Notebook on a minibinder for a Kribbella GCN5-related N-acetyltransferase

The target was a GCN5-related N-acetyltransferase from Kribbella; the sequence used may be one domain of it.

Target sequence: MELTTVTGTDALLHADRLDELYRDVFGAPPWNEKPAELDAFAGRLEENAARPGFRLVTAVVGGTVRGFGAGWPTVAPFRRDRAYGTVFDELGADQVDRHLVGAFEVDELAVHPASQGLGIGRAVLTTLCAGEPSWLLTSHQAVDTVAFYRRVGWQELPSQVPEPRLAVFVSPRAAGQDVG

Starting binder, a minibinder of 93 residues: MKKKVPVFLKYYLDNAEGYLRFVRALSYDEDFDLDEAKKKFASLKSDDEKERYLDELLEEAAPDLDVEEANEAYKNGKIEEFLDYYAYKRVNR

Predicted starting complex, target first:
């Protein structure tokens, strides 16, 4: 398994291979994204690659891209659009300011179905975060994904609502707080 | 003839805030104001006007949502689970 980190718009040099992997992962069960949704990935990658501090990691196995992860730093003020409004509502301002602002957000993590169980997800995640305080959000309905982040030692932030829609995880070092 | 609105929107006539949070979750508009949208919804006089407003928001935020699947989820008492999945299926998974 060969891991490669790219930053900024250099990620677009991998765009065709990433698009193929994305379609194989998210075009299949359980996600079953429709053609219009799959077609939107390339434009979204281009937009995200322009974000300050964007980086992406690819995992190549046997000459084929079998996994990737991407993310960027979280800047103030914390955004409220899309899922981020729900994150803010369910965690509250104090937790967002303490744990998320200034941390690296893992936006995407994908492993090809045929390459599951080979440690690719953990390797991509570890390389992408590069030892920096990091966070991510996922859906509680993604039970296997939630189980994965717990298994690799990420810690879920407590919700201020009784039945949160999102699970927000922080990397083990971010969850450790200040040491003094 | 006028476009039919999705049947599942009837569920949200009594829970507009839940629907508007779903719309926000799909919107790239950082200026989306949940309170203003709630006020707009409340200002409408009829269920038909309310349903059309919710449908306009759906078409803008989720033009590729499969309305037949959503209506089936509604019939099975699973519309909130379905919309949550749809809204958050692209978050880290």
């Amino acid at each position: 398994m060969e891991l490669t980190t790219v930053t900024g718009t250099d990620a677009l040099l991998h765009a065709d291979r990433l698009d193929e992997l994305y379609r194989d992962v998210f075009g299949a069960p359980p996600w079953n994204e429709k053609p219009a949704e799959l077609d939107a990935f390339a434009g979204r990658l281009e937009e995200n690659a322009a974000r300050p501090g964007f980086r992406l990691v690819t995992a190549v196995v046997g000459g084929t891209v079998r996994g990737f992860g991407a993310g960027w730093p979280t800047v103030a003020p914390f955004r409220r659009d899309r899922a981020y409004g729900t994150v803010f509502d369910e965690l509250g301002a104090d937790q967002v300011d303490r744990h998320l602002v200034g941390a690296f957000e893992v936006d995407e993590l994908a492993v090809h179905p045929a390459s599951q169980g080979l440690g690719i997800g953990r390797a991509v995640l570890t390389t992408l975060c590069a030892g920096e305080p990091s966070w991510l959000l996922t859906s509680h309905q993604a039970v296997d994904t939630v189980a994965f982040y717990r298994r690799v030692g990420w810690q879920e932030l407590p919700s201020q609502v009784p039945e949160p829609r999102l699970a927000v995880f922080v990397s083990p070092r971010a969850a450790g707080q200040d040491v003094g | 003839m006028k476009k039919k609105v999705p049947v599942f929107l009837k569920y949200y006539l009594d829970n507009a805030e839940g629907y508007l949070r779903f719309v926000r979750a799909l919107s790239y508009d950082e200026d989306f104001d949940l309170d203003e949208a709630k006020k707009k919804f409340a200002s409408l006089k009829s269920d038909d006007e309310k349903e059309r407003y919710l449908d306009e928001l759906l078409e803008e935020a989720a033009p590729d949502l499969d309305v037949e699947e959503a209506n089936e989820a509604y019939k099975n008492g699973k519309i909130e689970e379905f919309l949550d999945y749809y809204a958050y299926k692209r978050v880290n998974r």

Every structure here was modelled and every effect on binding was computed from such models, so each outcome is a prediction and not a measurement.

The starting design served as the first working design. The first round put glutamate in place of Ala25 on the binder's helix 2, asparagine in place of Asp64 in a loop, and arginine in place of Asp84 on helix 6. Ala25 had only grazed the target's Arg82 and Ala83, Asp64 had touched nothing steadily, and Asp84 had lain against the target's Arg165 and formed a salt bridge with it. Predicted binding was weaker, and the working design stayed as it was. Glu25 did gain a hydrogen bond to the target's Thr86 and a salt bridge with Arg165, but Arg84 now sat near Arg165. Repulsion between those two positive charges probably contributed, though the edits were not separated.

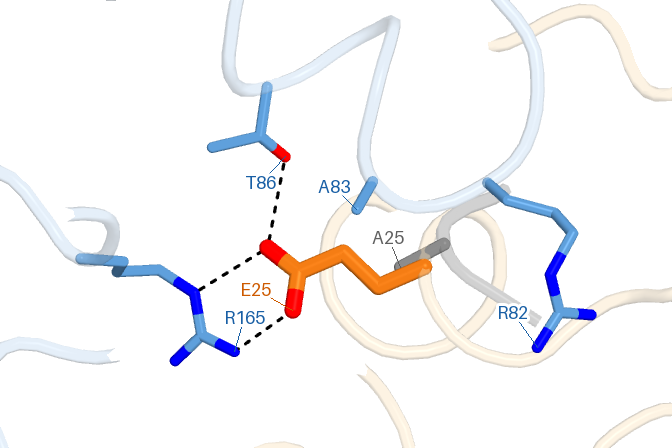
Glutamate in place of Ala25, with the old side chain in gray, the new one in orange, and the target's Arg82, Ala83, Thr86 and Arg165 in blue. Each close-up shows one of several predicted models, with close polar atoms joined by dashes; only those that persist from model to model count as bonds in the text.

The next round's edits were tryptophan in place of Ala25, asparagine in place of Glu30, and glutamine in place of Asp66. Ala25 made the same slight contact as before. Glu30, in the loop after helix 2, lay against the target's Asp81 despite their like charges, and Asp66, in another loop, had no steady contact. The trio was predicted to bind much more weakly and was dropped. The model gave no reliable placement for the complex, so new contacts could not be read. A bulky tryptophan where a small alanine had sat close to the target may have been hard to accommodate.

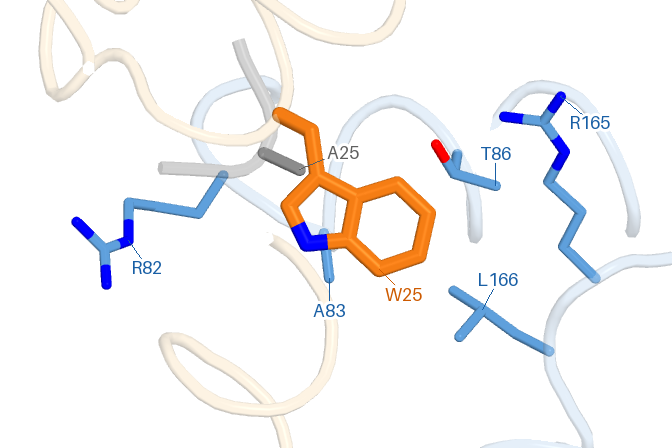
Tryptophan in place of Ala25, near the target's Arg82, Ala83, Thr86, Arg165 and Leu166.

Histidine in place of Glu81, tryptophan in place of Asp84 and tryptophan in place of Val91 came together in the following round. On helix 6, Glu81 had brushed the target's Gln141 while Asp84 held its salt bridge with Arg165; Val91, in the loop near the binder's end, had rested on the target's Leu137 and Thr138. The combination was predicted to be harmful, and the working design was kept. His81 made hydrogen bonds to Gln141, and Trp91 reached the target's Ala83, Leu137 and Leu166. Trp84 still covered Arg165 but, being uncharged, could not keep the salt bridge. The binder's Tyr88 also lost its hydrogen bond to the target's Thr86, so the added aromatic surface seems to have come at the cost of polar contacts.

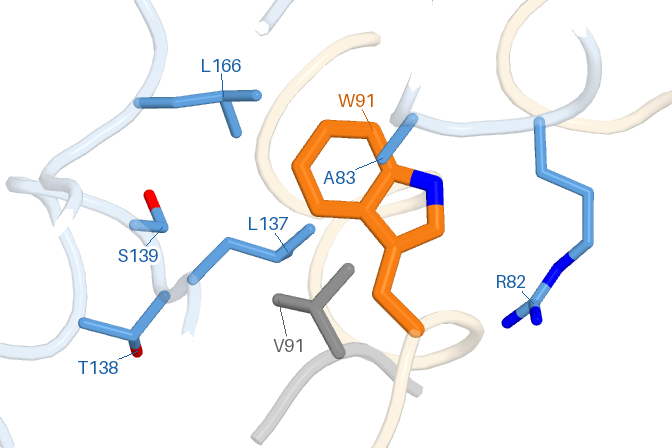
Tryptophan in place of Val91, with the target's Arg82, Ala83, Leu137, Thr138, Ser139 and Leu166.

A round with one edit put alanine in place of Glu81, the helix 6 residue that only brushed the target's Gln141. Predicted binding was much weaker, and the edit was not carried forward. No trustworthy pose came back, so there were no new contacts to compare. The slight contact that Glu81 had made does not explain so large a drop.

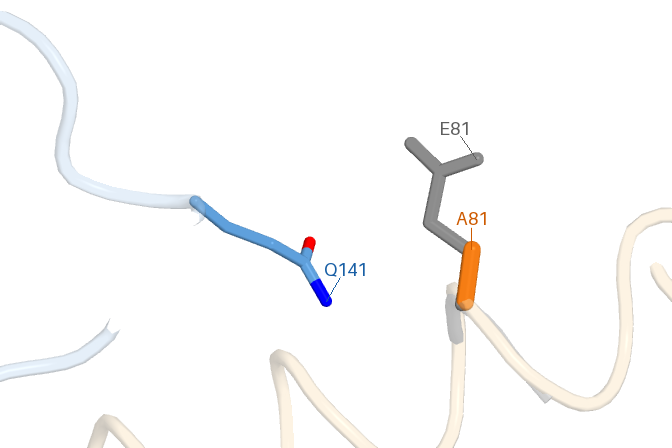
Alanine in place of Glu81, laid onto the earlier design's pose, with the target's Gln141.

Proline in place of Asp64 was the next edit, also made alone. Asp64 sat in a loop and had no steady partner on the target. The variant was predicted to bind more weakly, and Asp64 stayed. Pro64 lay against the target's Glu37, and the binder's Glu30 gained a salt bridge with the target's Arg79. Those gains do not account for the loss; proline's restricted backbone may have disturbed the loop.

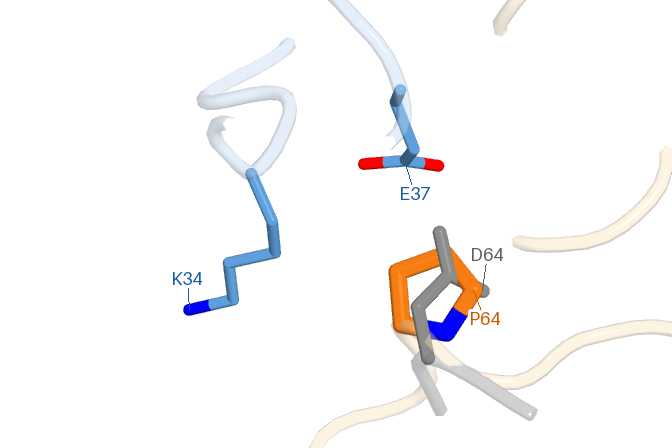
Proline in place of Asp64, with the target's Lys34 and Glu37.

The round after that tested arginine in place of Lys89, alone. Lys89 sat in the loop following helix 6 and formed a salt bridge with the target's Glu37. Predicted binding was stronger, so Arg89 entered the working design. The salt bridge with Glu37 remained. Both side chains are positively charged, so the listed contact does not show why arginine was preferred here.

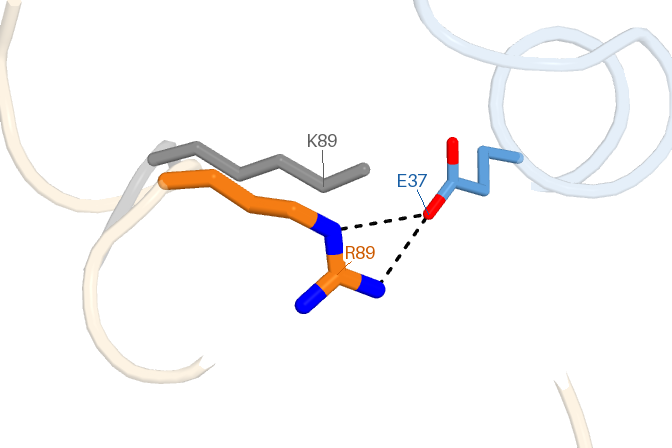
Arginine in place of Lys89, with the target's Glu37.

Glutamate in place of Asp84 was then tried by itself. Asp84 lay against the target's Arg165 in a salt bridge. The variant was predicted to bind much more weakly, and Asp84 was retained. Glu84 kept the salt bridge and even added contact with the target's Gln141. The contacts therefore do not explain the result, though the extra length of glutamate may fit this spot poorly.

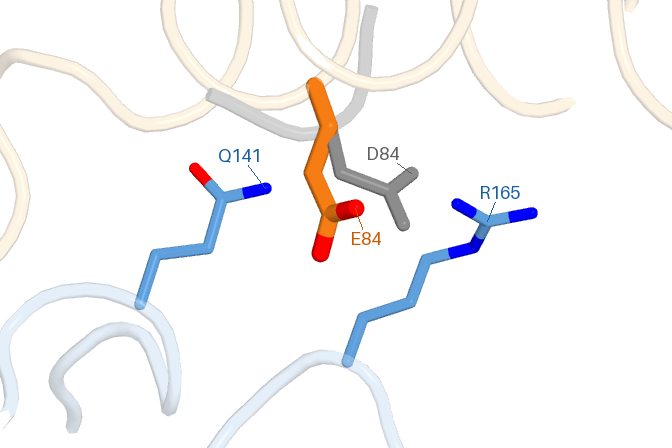
Glutamate in place of Asp84, with the target's Gln141 and Arg165.

The following round combined aspartate in place of Ala25, histidine in place of Ser27 and glutamine in place of Tyr28. Ala25 grazed the target's Arg82, Ala83 and Thr86; Ser27, in the loop after helix 2, shared a backbone-to-backbone hydrogen bond with Arg82; Tyr28, beside it, lay against the same arginine. Together the edits were predicted to be very harmful, and none was kept. Asp25 rested on Arg82 and bonded to Thr86, His27 kept the backbone bond, and Gln28 still covered Arg82. However, the binder's Arg24 lost its own backbone bond to Arg82, and Tyr88 no longer rested on Thr86. Those losses may be part of the cause, but no single edit can be blamed.

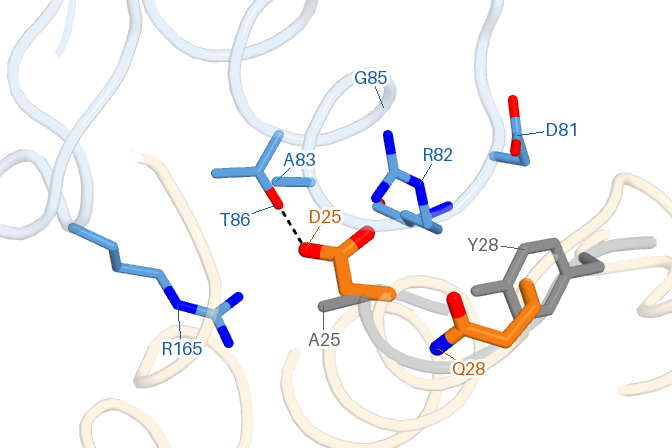
Aspartate in place of Ala25 and glutamine in place of Tyr28, with the target's Asp81, Arg82, Ala83, Gly85, Thr86 and Arg165.

Next came aspartate in place of Tyr28, methionine in place of Leu83 and glycine in place of Arg90. Tyr28 lay against the target's Arg82. Leu83, on helix 6, had no steady contact. Arg90, in the loop near the binder's end, held a salt bridge with the target's Glu37 but also sat close to the positive charge of the target's Arg44. The set was predicted to bind more tightly, and all three edits joined the working design. Asp28 formed a salt bridge with Arg82, a natural match of opposite charges, while Met83 and Gly90 made no steady contact. Elsewhere, the binder's Phe22 and Glu80 both gained contact with Arg165, and Ser27 lost its backbone bond. The new salt bridge is a likely contributor, but the three edits were never tested apart.

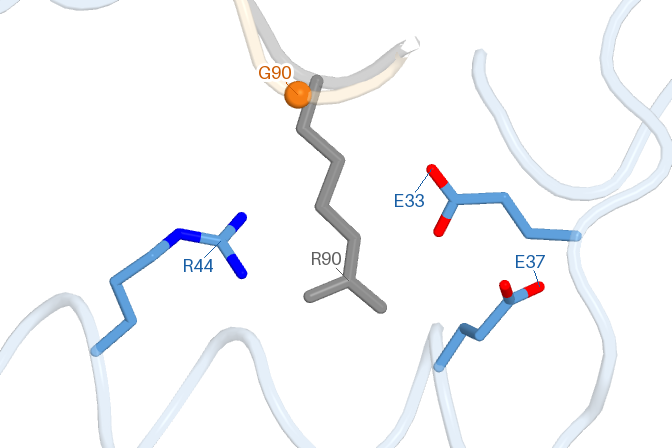
Glycine in place of Arg90, with the target's Glu33, Glu37 and Arg44.

Another three-edit round placed lysine in place of Glu51, serine in place of Asp64 and alanine in place of Glu81. Glu51, on helix 4, and Asp64 lacked steady contacts, while the backbone of Glu81 made a hydrogen bond to the target's Gln141. Predicted binding was weaker, and the working design was left alone. Lys51 touched nothing steadily, Ser64 just met the target's Lys34 and Ala36, and Ala81 kept the backbone bond. Nothing in these contacts explains the loss.

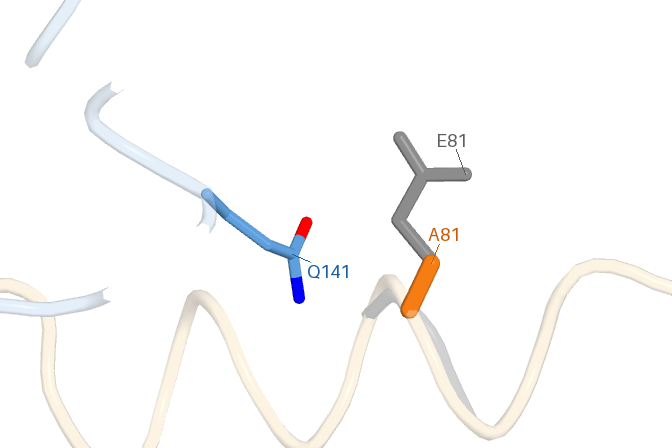
Alanine in place of Glu81, with the target's Gln141.

Serine in place of Ala25 was tested alone. Ala25 made only light contact with the target's Arg82 and Ala83. The edit was predicted to be very harmful, and Ala25 stayed. Ser25 made similarly light contact, now including Thr86. The contacts hardly changed, so the size of the drop is unexplained; the added hydroxyl may simply suit this close-packed spot badly.

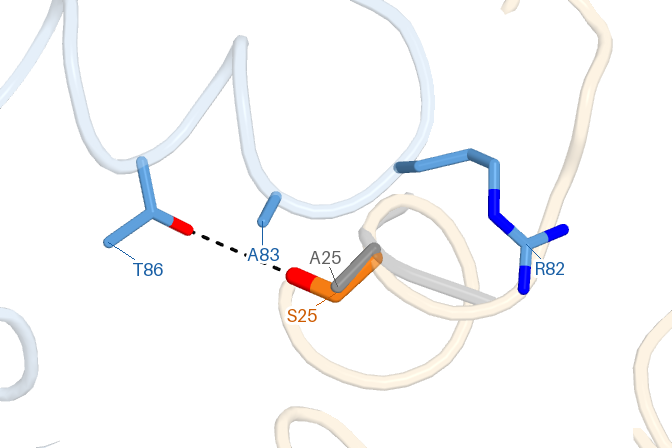
Serine in place of Ala25, with the target's Arg82, Ala83 and Thr86.

The next edits were methionine in place of Leu26, threonine in place of Asp84 and lysine in place of Arg89. Leu26, on helix 2, only skimmed the target's Arg82; Asp84 had a hydrogen bond to the target's Gln141 and its salt bridge with Arg165; Arg89 paired with Glu37. This group was predicted to be helpful, and all three edits were carried forward, which returned position 89 to lysine. Thr84 lay against Gln141 and Arg165 and made a hydrogen bond to Arg165, Met26 still skimmed Arg82, and Lys89 kept the salt bridge. The backbone of Tyr85 gained a hydrogen bond to Gln141, while that of Arg93 lost one to the target's Thr145. Threonine, small and polar, could evidently replace the charged contact in the model, but its share of the gain is unknown.

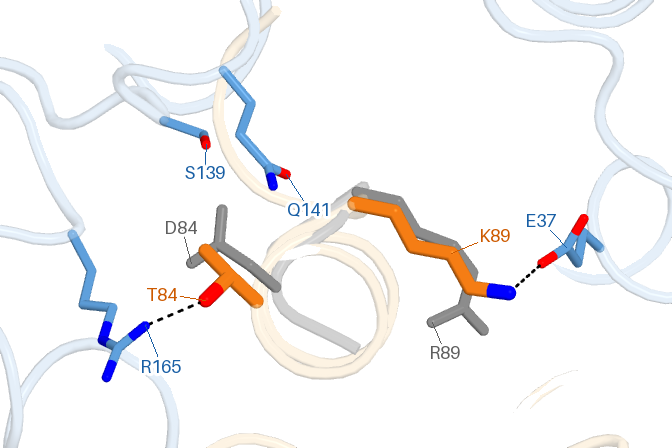
Threonine in place of Asp84 and lysine in place of Arg89, with the target's Glu37, Ser139, Gln141 and Arg165.

A further round brought asparagine in place of Glu30, glutamine in place of Tyr85 and glutamate in place of Tyr88. Glu30 lay against the target's Asp81, and Tyr85 used its backbone to reach Gln141. Tyr88, on helix 6, rested on the target's Ala83, Thr86, Arg165 and Leu166 and made a hydrogen bond to Thr86. Predicted binding was much weaker, and the edits were set aside. Glu88 formed a salt bridge with Arg165 but gave up the rest, Gln85 had no steady contact, and the salt bridge between Asp28 and Arg82 was lost. Removing the broad aromatic ring of Tyr88 is a plausible cause, among others.

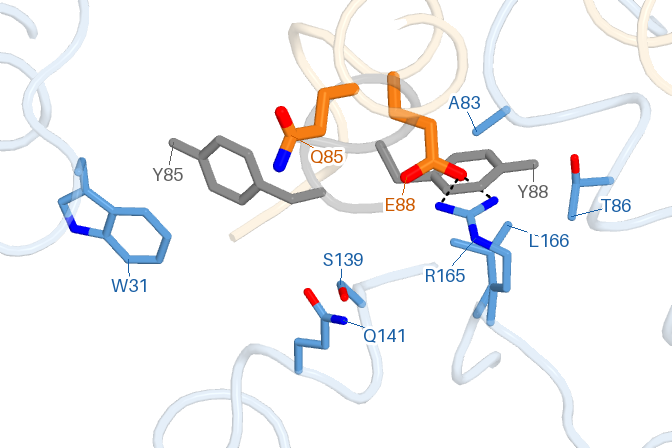
Glutamate in place of Tyr88 and glutamine in place of Tyr85, with the target's Trp31, Ala83, Thr86, Ser139, Gln141, Arg165 and Leu166.

Isoleucine in place of Val23, isoleucine in place of Val91 and glutamine in place of Asn92 made up the round that followed. Val23, on helix 2, had no steady contact, and Val91 covered the target's Leu137 and Thr138. Asn92, in the same loop, had backbone hydrogen bonds to Leu137 and Thr138, and it also bonded to and lay against the target's Tyr149. The trio was predicted to bind more weakly and was not adopted. Ile91 kept its contacts, but Gln92 only skimmed Thr138 and Thr145. The longer side chain probably could not settle where asparagine had.

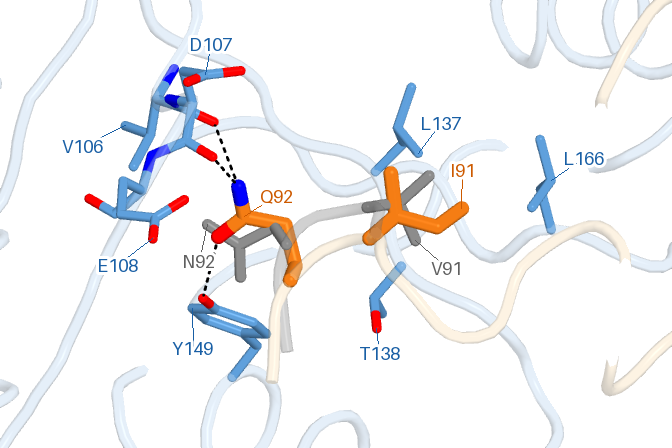
Glutamine in place of Asn92 and isoleucine in place of Val91, with the target's Val106, Asp107, Glu108, Leu137, Thr138, Tyr149 and Leu166.

Then glutamine in place of Arg21, tyrosine in place of Phe22 and methionine in place of Val91 were tried together. On helix 2, Arg21 held a salt bridge with the target's Asp89 and Phe22 lay against Arg165; Val91 covered Leu137 and Thr138. The result was predicted to be very harmful, and the working design did not change. Gln21 and Tyr22 both made hydrogen bonds to Arg165, and Met91 shifted toward Ala83 and Leu137. The uncharged Gln21 could not replace the salt bridge with Asp89, and the binder's Asn92 lost part of its hold, so either may have mattered.

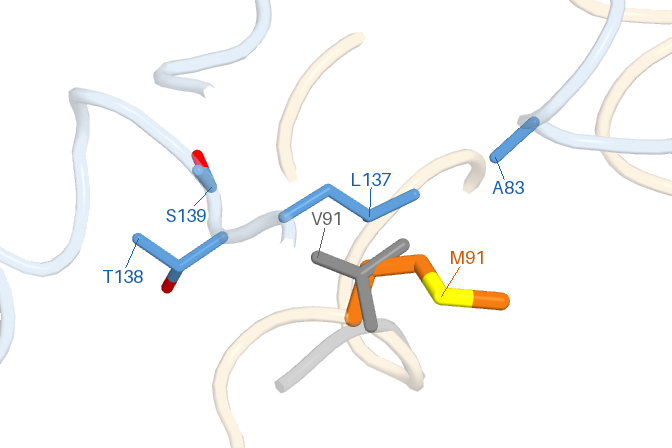
Methionine in place of Val91, with the target's Ala83, Leu137, Thr138 and Ser139.

Leucine in place of Arg24, phenylalanine in place of Tyr85 and glutamate in place of Arg93 formed another round. Arg24, on helix 2, had a salt bridge with the target's Asp89, a side-chain hydrogen bond to the backbone of Gly85 and a backbone bond to Arg82. Tyr85 had its backbone bond to Gln141. Arg93, at the binder's end, bonded to the target's Tyr22, lay against Phe26 and Trp31, and paired with Glu33. Predicted binding was much weaker, and all three were rejected. The model found no dependable pose. Two arginines facing target acids had been lost, one of them to an acid, which would be expected to hurt.

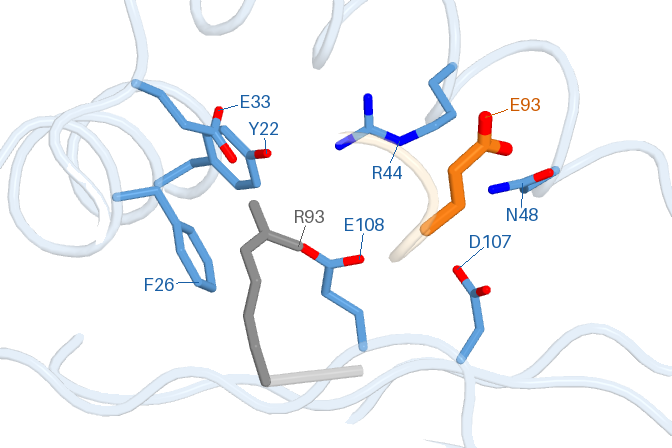
Glutamate in place of Arg93, laid onto the earlier design's pose, with the target's Tyr22, Phe26, Glu33, Arg44, Asn48, Asp107 and Glu108.

Glutamate in place of Arg24, asparagine in place of Asp28 and glutamate in place of Thr84 were also tried as a set. Arg24 had the contacts just described, Asp28 held its salt bridge with Arg82, and Thr84 touched Gln141 and Arg165. The set was predicted to bind much more weakly, and the working design stood. Glu24 now faced Asp89 with a like charge, Asn28 kept only a hydrogen bond to Arg82, and Glu84 formed a salt bridge with Arg165. The clash of charges at Glu24 is the likeliest harm, though it was not isolated.

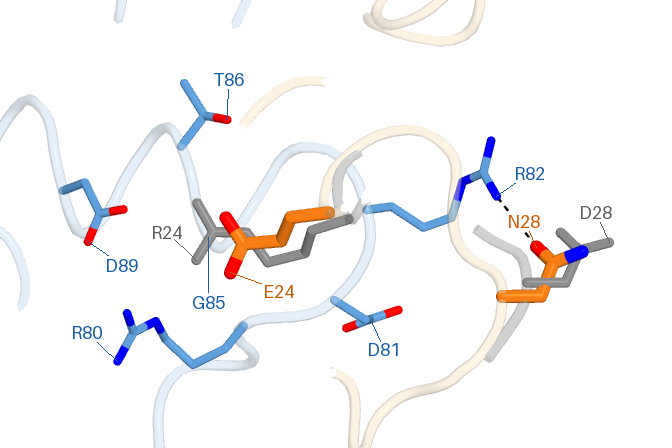
Glutamate in place of Arg24 and asparagine in place of Asp28, with the target's Arg80, Asp81, Arg82, Gly85, Thr86 and Asp89.

The best design overall was therefore the one from the round that brought in Met26 and Thr84. It differs from the start by Met26, Asp28, Met83, Thr84 and Gly90, and its predicted binding is much stronger than the starting design's.

Final binder: MKKKVPVFLKYYLDNAEGYLRFVRAMSDDEDFDLDEAKKKFASLKSDDEKERYLDELLEEAAPDLDVEEANEAYKNGKIEEFMTYYAYKGVNR

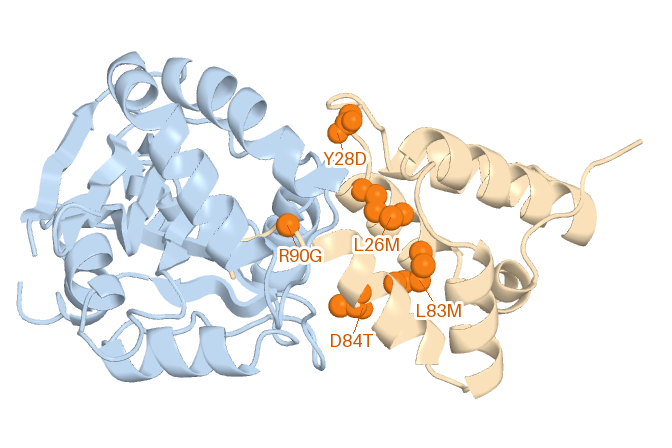
The whole final complex, with the target in pale blue, the binder in pale orange, and the side chains that differ from the start as orange spheres.

Taken together, the predictions favor a binder that matches this target's charges. Arg21 and Arg24 on helix 2 answer the target's Asp89, Arg93 answers Glu33, and a positive residue at 89 answers Glu37; lysine and arginine both served there. Neutral or acidic replacements at 21, 24 and 93 appeared only in weaker sets. Across from the target's Arg82, aspartate at 28 came with a gain, while glutamine and asparagine came with losses, always alongside other edits.

The predictions also favor keeping the broad ring of Tyr88 over Ala83, Thr86, Arg165 and Leu166, a compact valine at 91 against Leu137 and Thr138, and asparagine at 92 by Tyr149. Larger side chains at 91 and 92 did not help in any set. Position 25 should stay alanine: even serine alone was costly, and larger residues fared no better. At 84, small threonine came with a gain, whereas glutamate alone was harmful, and arginine and tryptophan fell in weaker sets.

Some advice rests on outcomes that the contacts leave unexplained. Glu81 and Asp64 are best left alone, since a single change at each weakened predicted binding despite their slight roles at the interface. Glu30 is also safer kept, although it was only changed alongside other residues. Glycine at 90 was tolerated within a better set, which suggests that a positive charge near the target's Arg44 is not needed. Above all, a new contact was no guarantee of a gain: several weaker variants had added salt bridges or hydrogen bonds while losing, or seeming to disturb, what was already there.